The target was a Knr4/Smi1-like domain-containing protein: MINELNTLIEKNINDGAEINIGQPVSFQTIEKAEILLGVRFPKSYILFLEKFGTIEIDGRSFAGLEPEQVNITGDVVSYTKYLRVDEGLPDQYIALDFQNGDYILCIDTSKFNDLQEAPLVLIDPVTKESSLVSGSFMDYLIDYLKG

The starting design was a 94-residue minibinder: DEDDEEDEERMLAEMREMLRQMEEWLKELLEHAENDRERRRFDRYYRRFQDYLKAVEDAKNDDPERRRRKLFFYYWLMMQLYRRVKTSYRRFRQ

Backbone model:
């Protein structure tokens, strides 16, 4: 939940983390991003965008959005579109991070569950094989902050 | 096409200078990291630096249009990393 996430962020900052948080993003901006990518965003990713926009934790960034602007360099729309064109990433994926050039961290929008959540997977950029890493974006981010 | 080549050459020169500077800073930051969290953060910066360097070097094998898109994409990412490393280094030197 958002309250648990905020508690973990504060704890990590108190433990010496460098955390950089963006700004809240409107529903209209998120809707435009969904239209431009041709996918539905899962519930917890929408909530994350509405409250934080972007987050970077000790040098690890997860693609998000800026307020009032979409498809600007570095946001989740431009990032995903780049990987679709230049790395052949299938269209059902929202790309969040291209970690060490080996794997792409993605939301798999083809596998929504009854809670309007979609799983996070690691995609091999060559073979396009996927492996599950979390049931939702929020669960992944909370677990990441717990260490 | 000639303007595109000049833009790419300028971008590559800037990227190489950023990479050179970041490498110097990161080596010193890693040598003097005060705790495990700081070390992990600087290790992550260093791995990102290596990824960006590899992407730039691998771009030589791409066709010109793909190479240009790749270089602009990684240039932006490298700029963000450069700012983080520079800030960390300045704080270390205080």
């Amino acid at each position: 939940m958002i309250n648990e996430l905020n508690t973990l962020i504060e704890k990590n900052i108190n433990d010496g983390a460098e955390i950089n948080i963006g700004q809240p993003v409107s529903f209209q901006t998120i809707e435009k991003a969904e239209i431009l990518l041709g996918v539905r965003f899962p519930k917890s990713y929408i909530l994350f965008l509405e409250k934080f926009g972007t987050i970077e934790i000790d040098g690890r960034s997860f693609a998000g959005l800026e307020p009032e602007q979409v498809n600007i360099t570095g946001d989740v729309v431009s990032y995903t579109k780049y990987l679709r064109v230049d790395e052949g990433l299938p269209d059902q994926y929202i790309a969040l991070d291209f970690q060490n050039g080996d794997y792409i961290l993605c939301i798999d929008t083809s596998k929504f569950n009854d809670l309007q959540e979609a799983p996070l997977v690691l995609i091999d950029p060559v073979t396009k094989e996927s492996s599950l890493v979390s049931g939702s974006f929020m669960d992944y981010l909370i677990d990441y902050l717990k260490g | 096409d000639e303007d595109d080549e000049e833009d790419e050459e300028r971008m590559l020169a800037e990227m190489r200078e950023m990479l050179r500077q970041m490498e110097e800073w990161l080596k010193e930051l890693l040598e003097h990291a005060e705790n495990d969290r700081e070390r992990r953060r600087f290790d992550r910066y260093y791995r990102r630096f290596q990824d960006y360097l590899k992407a730039v070097e691998d771009a030589k094998n791409d066709d010109p249009e793909r190479r240009r898109r790749k270089l602009f994409f990684y240039y932006w990412l490298m700029m963000q990393l450069y700012r983080r490393v520079k800030t960390s280094y300045r704080r270390f030197r205080q």

The site combined acidic target residues (Glu18, Glu56, Asp58 and Asp86), an aromatic patch at Tyr79 and Tyr82, and a loop running from Phe98 to Gly101. The binder faced it with its second and third helices. Every structure and binding effect described here was computed rather than measured. Each mutant was made from, and compared with, the best design so far, called the incumbent.

When binder Arg69 was changed to Val, predicted binding fell sharply. On helix 3, the arginine had formed a salt bridge with target Asp86, and the mutant could not be placed reliably. A short, neutral valine cannot make that bridge, which probably explained the loss.

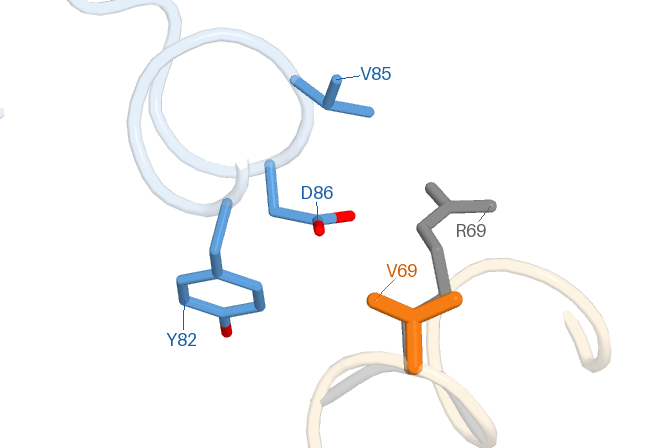
Arg69 to Val, laid onto the earlier pose, with the old side chain gray, the new one orange and target Tyr82, Val85 and Asp86 blue. Here and below, any dashes link polar atoms that lie close in one sampled model; the text counts only contacts that most of the models share.

Changing binder Lys60 to Ala was predicted to weaken binding. Neither residue at this helix 2 position kept in touch with the target, and binder Tyr45 even gained a hydrogen bond to target Glu18, so the contacts did not explain the result.

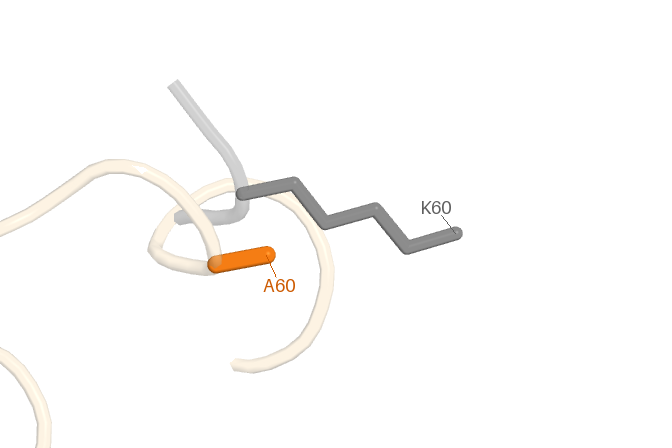
Lys60 to Ala, with no target residue near enough to draw.

The model suggested that changing binder Arg37 to Tyr and Arg41 to Lys greatly hindered recognition. Both helix 2 arginines had formed salt bridges with target Asp58 and hydrogen bonds to the target backbone, at Asp15 and Gly16 respectively. No dependable pose remained. Keeping a positive charge at position 41 was not enough, though either change could have done the damage.

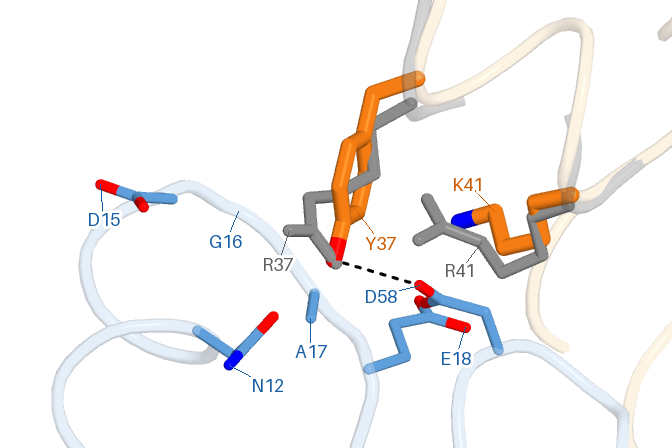
Arg37 to Tyr and Arg41 to Lys, with target Asn12, Asp15, Gly16 and Asp58.

With binder Arg41 changed to Gln and Arg47 to Lys, predicted binding suffered badly, and the binder's placement became uncertain. Arg47 had made no lasting target contact, so suspicion fell on position 41, where neutral glutamine could not replace the salt bridge to target Asp58.

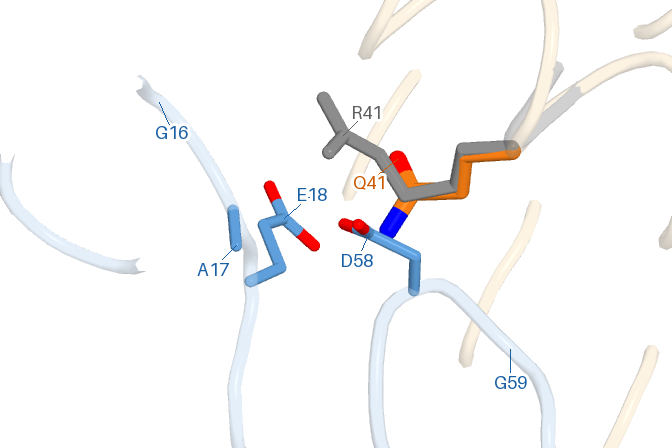
Arg41 to Gln, laid onto the earlier pose, near target Gly16, Glu18 and Asp58.

According to the prediction, Arg41 to Asn with Tyr74 to Ile made the binder far worse at holding the target. No convincing complex emerged. Asparagine lacks arginine's reach and charge, while Tyr74, on helix 3, had only grazed target Tyr82 and Phe98. Position 41 was the likelier cause, but was not tested alone.

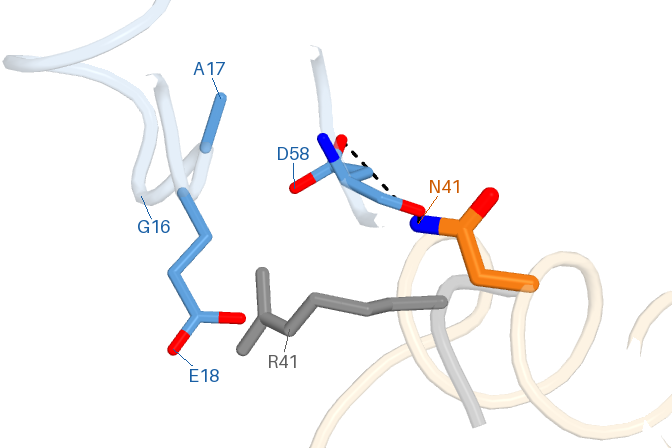
Arg41 to Asn, with target Gly16, Ala17, Glu18 and Asp58.

When binder Arg41 and Arg84 were both changed to Gln, predicted binding went down. Gln41 made no stable target contact, and the pose shifted. On helix 3, position 84 gave up its salt bridge to target Glu56, instead lying against target Gly59 and Arg60 and hydrogen bonding to Asn100. The new contacts apparently did not repay the lost ones.

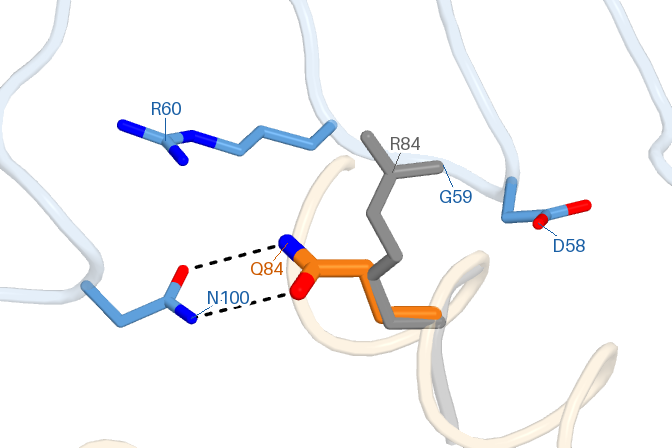
Arg84 to Gln, with the old binder laid onto the new pose, near target Gly59, Arg60 and Asn100.

Changing binder Glu6 to Arg and Tyr74 to Phe was predicted to strengthen binding, and this mutant became the incumbent. Position 6, on helix 1, had no persistent target contact before or after. Phe74, lacking tyrosine's hydroxyl, still only brushed target Tyr82. The contacts offered no clear reason for the gain, and neither change could take sole credit.

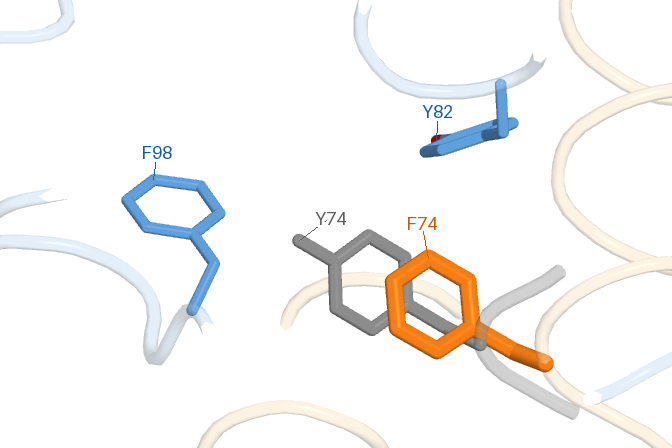
Tyr74 to Phe, with target Tyr82 and Phe98.

The model suggested that changing binder Phe73 to Ile severely hindered recognition. The helix 3 ring had rested against target Tyr79 and Tyr82, and without it no reliable pose was found. Isoleucine is also hydrophobic, so this patch seemed to need the size or flat face of an aromatic ring.

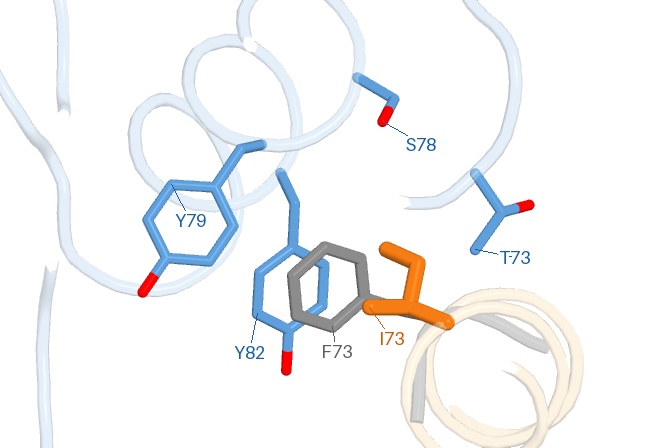
Phe73 to Ile, laid onto the earlier pose, near target Tyr79 and Tyr82.

With binder Asp51 changed to Gly and Arg84 to Lys, predicted binding suffered greatly. Asp51, on helix 2, had touched target Gln99 and Asn100 and hydrogen bonded to the latter's backbone, whereas glycine scarcely reached the loop and may also have loosened the helix. Lys84 kept the salt bridge to target Glu56 but lost contact with Asn20. Either change could have contributed.

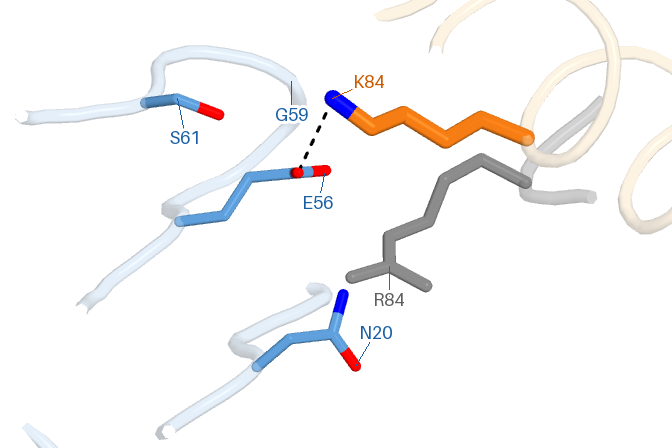
Arg84 to Lys, with target Asn20, Glu56, Gly59 and Ser61.

According to the prediction, Arg69 to Tyr with Phe73 to Ile made the binder much worse at holding the target. The changes removed both the charge paired with target Asp86 and the ring against the target's tyrosines, leaving no trustworthy pose. This agreed with the earlier single changes at those positions.

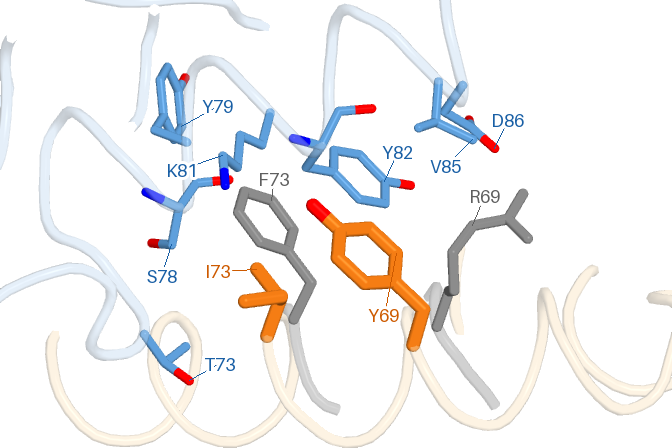
Arg69 to Tyr and Phe73 to Ile, laid onto the earlier pose, near target Tyr79, Tyr82, Val85 and Asp86.

When binder Phe72 was changed to Ile and Phe74 to Met, predicted binding dropped. These helix 3 rings had lightly touched target Thr73 and Tyr82 respectively, and neither replacement maintained a contact. Binder Arg48 also switched its salt bridge from target Glu56 to Asp97. Even glancing aromatic contacts may have helped seat the binder.

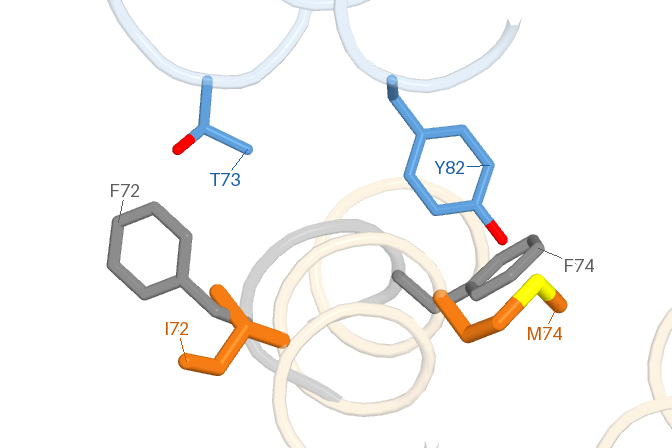
Phe72 to Ile and Phe74 to Met, with target Thr73 and Tyr82.

Changing binder Asp51 to Glu and Arg69 to Trp was predicted to weaken binding greatly, and the mutant could not be positioned with confidence. Like valine and tyrosine, tryptophan offered no charge for target Asp86. The longer acid at position 51 may also have fitted poorly beside target Asn100.

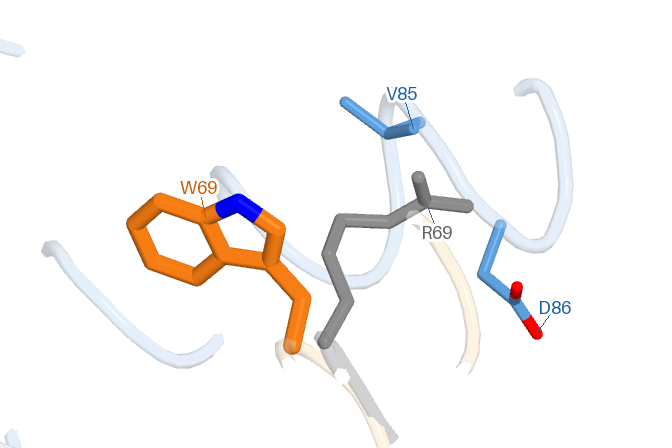
Arg69 to Trp, laid onto the earlier pose, near target Val85 and Asp86.

The model suggested that changing binder Asp51 to His enhanced recognition, making this mutant the incumbent. Where aspartate had bonded to the backbone of target Asn100, histidine lay along the loop from Phe98 to Gly101 and hydrogen bonded to the backbones of Phe98, Gln99 and Gly101. Its ring offers a broader surface and can both donate and accept hydrogen bonds, which probably suited this exposed backbone.

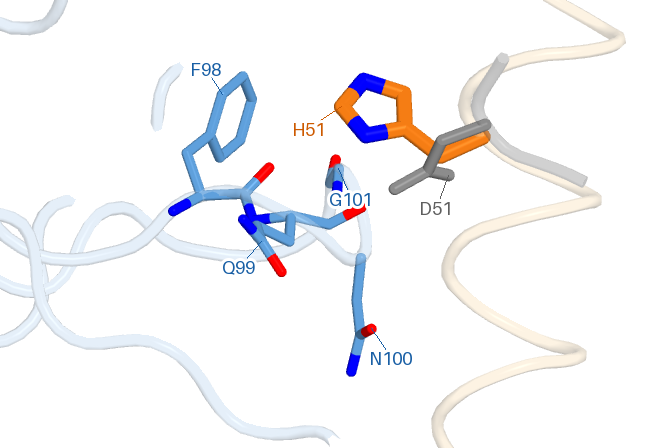
Asp51 to His, with target Phe98, Gln99, Asn100 and Gly101.

With binder Arg44 changed to His and Phe74 to Arg, predicted binding suffered heavily. On helix 2, Arg44 had hydrogen bonded to target Tyr144 and the Asp58 backbone; histidine bonded to the Gly59 backbone instead. Position 74 lost touch with target Tyr82, and binder His51 lost its bonds to target Phe98 and Gln99, suggesting that the disturbance spread along the interface.

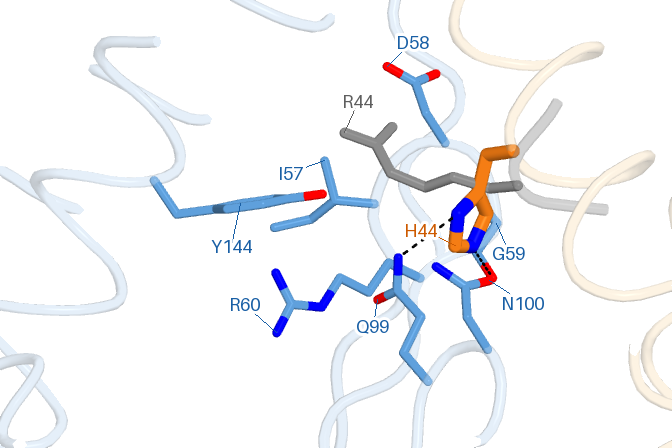
Arg44 to His, with target Asp58, Gly59, Arg60 and Tyr144.

According to the prediction, Arg44 to Asn with Pro64 to Ala made the binder better at holding the target, and both changes joined the incumbent. Asn44 kept the hydrogen bond to the target's Asp58 backbone, though not to Tyr144, and removed a positive charge beside target Arg60. Position 64 made no steady contact, but replacing proline may have stabilized helix 3. Their contributions could not be separated.

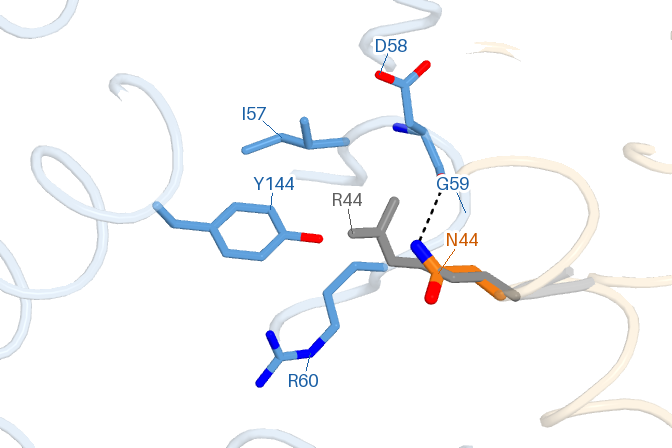
Arg44 to Asn, with target Asp58, Gly59, Arg60 and Tyr144.

When binder Arg48 was changed to Lys and Trp76 to Glu, predicted binding stayed about flat, and the incumbent stood. On helix 2, Lys48 lost the salt bridge to target Glu56, but kept a hydrogen bond to the Gly59 backbone and added one to Ser61. On helix 3, Glu76 touched target Thr73 as tryptophan had. Gains and losses may have balanced.

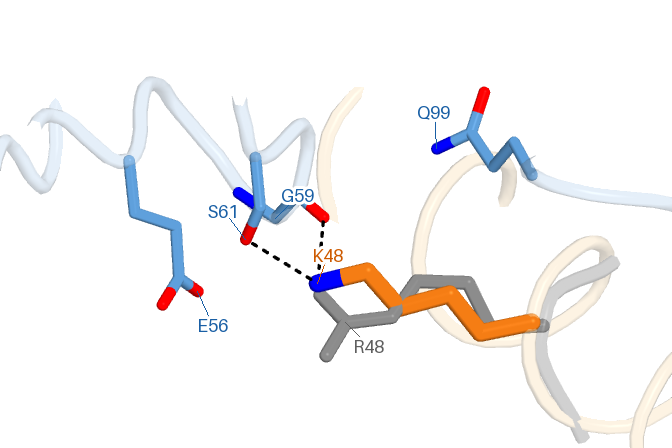
Arg48 to Lys, with target Glu56, Gly59, Ser61 and Gln99.

Changing binder Arg48 to Gln was predicted to weaken binding. Glutamine hydrogen bonded to target Gln99 and the Gly59 backbone but could not form the salt bridge to Glu56, and binder Tyr52 lost its own bond to Gln99. Taken with the lysine mutant, this hinted that positive charge was useful at position 48.

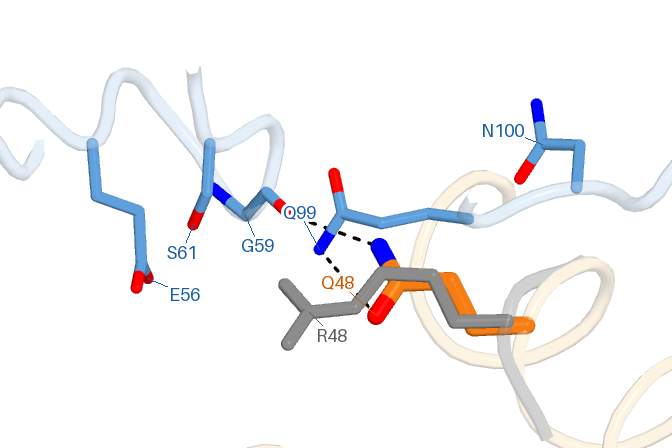
Arg48 to Gln, with target Glu56, Gly59 and Gln99.

The best design carried Glu6 to Arg, Arg44 to Asn, Asp51 to His, Pro64 to Ala and Tyr74 to Phe. Its interface was modelled with confidence, and it was predicted to bind far better than the start.

Its sequence was: DEDDERDEERMLAEMREMLRQMEEWLKELLEHAENDRERRRFDNYYRRFQHYLKAVEDAKNDDAERRRRKLFFFYWLMMQLYRRVKTSYRRFRQ

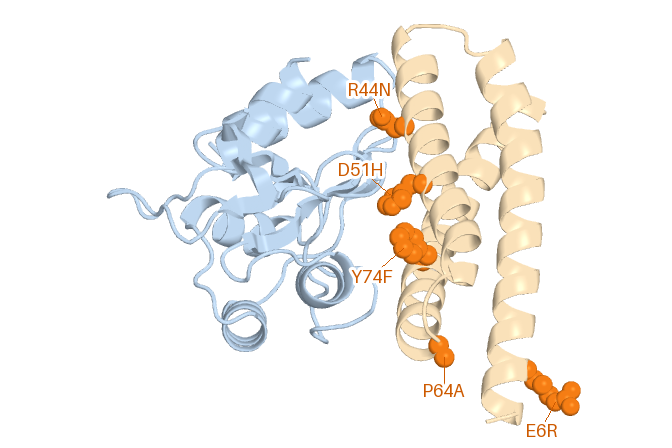
The final complex, with the target pale blue, the binder pale orange and side chains differing from the start as orange spheres.

The predictions favored a binder that met this target's acids with long, positive side chains: Arg37 and Arg41 at target Asp58, Arg48 and Arg84 at target Glu56, and Arg69 at target Asp86. Of these, only positions 48 and 69 were tested alone. They also favored an aromatic ring at binder position 73 against the target's tyrosines, and histidine at 51 against the backbone of the target's Phe98 to Gly101 loop. Less certainly, since these came from paired changes, they favored asparagine at binder position 44, bonding to the target's Asp58 backbone, and phenylalanine at 74 beside target Tyr82. They argued against neutralizing the salt-bridging arginines, swapping the ring at 73 for a branched aliphatic side chain, or giving up the binder's hold on the loop beside position 51.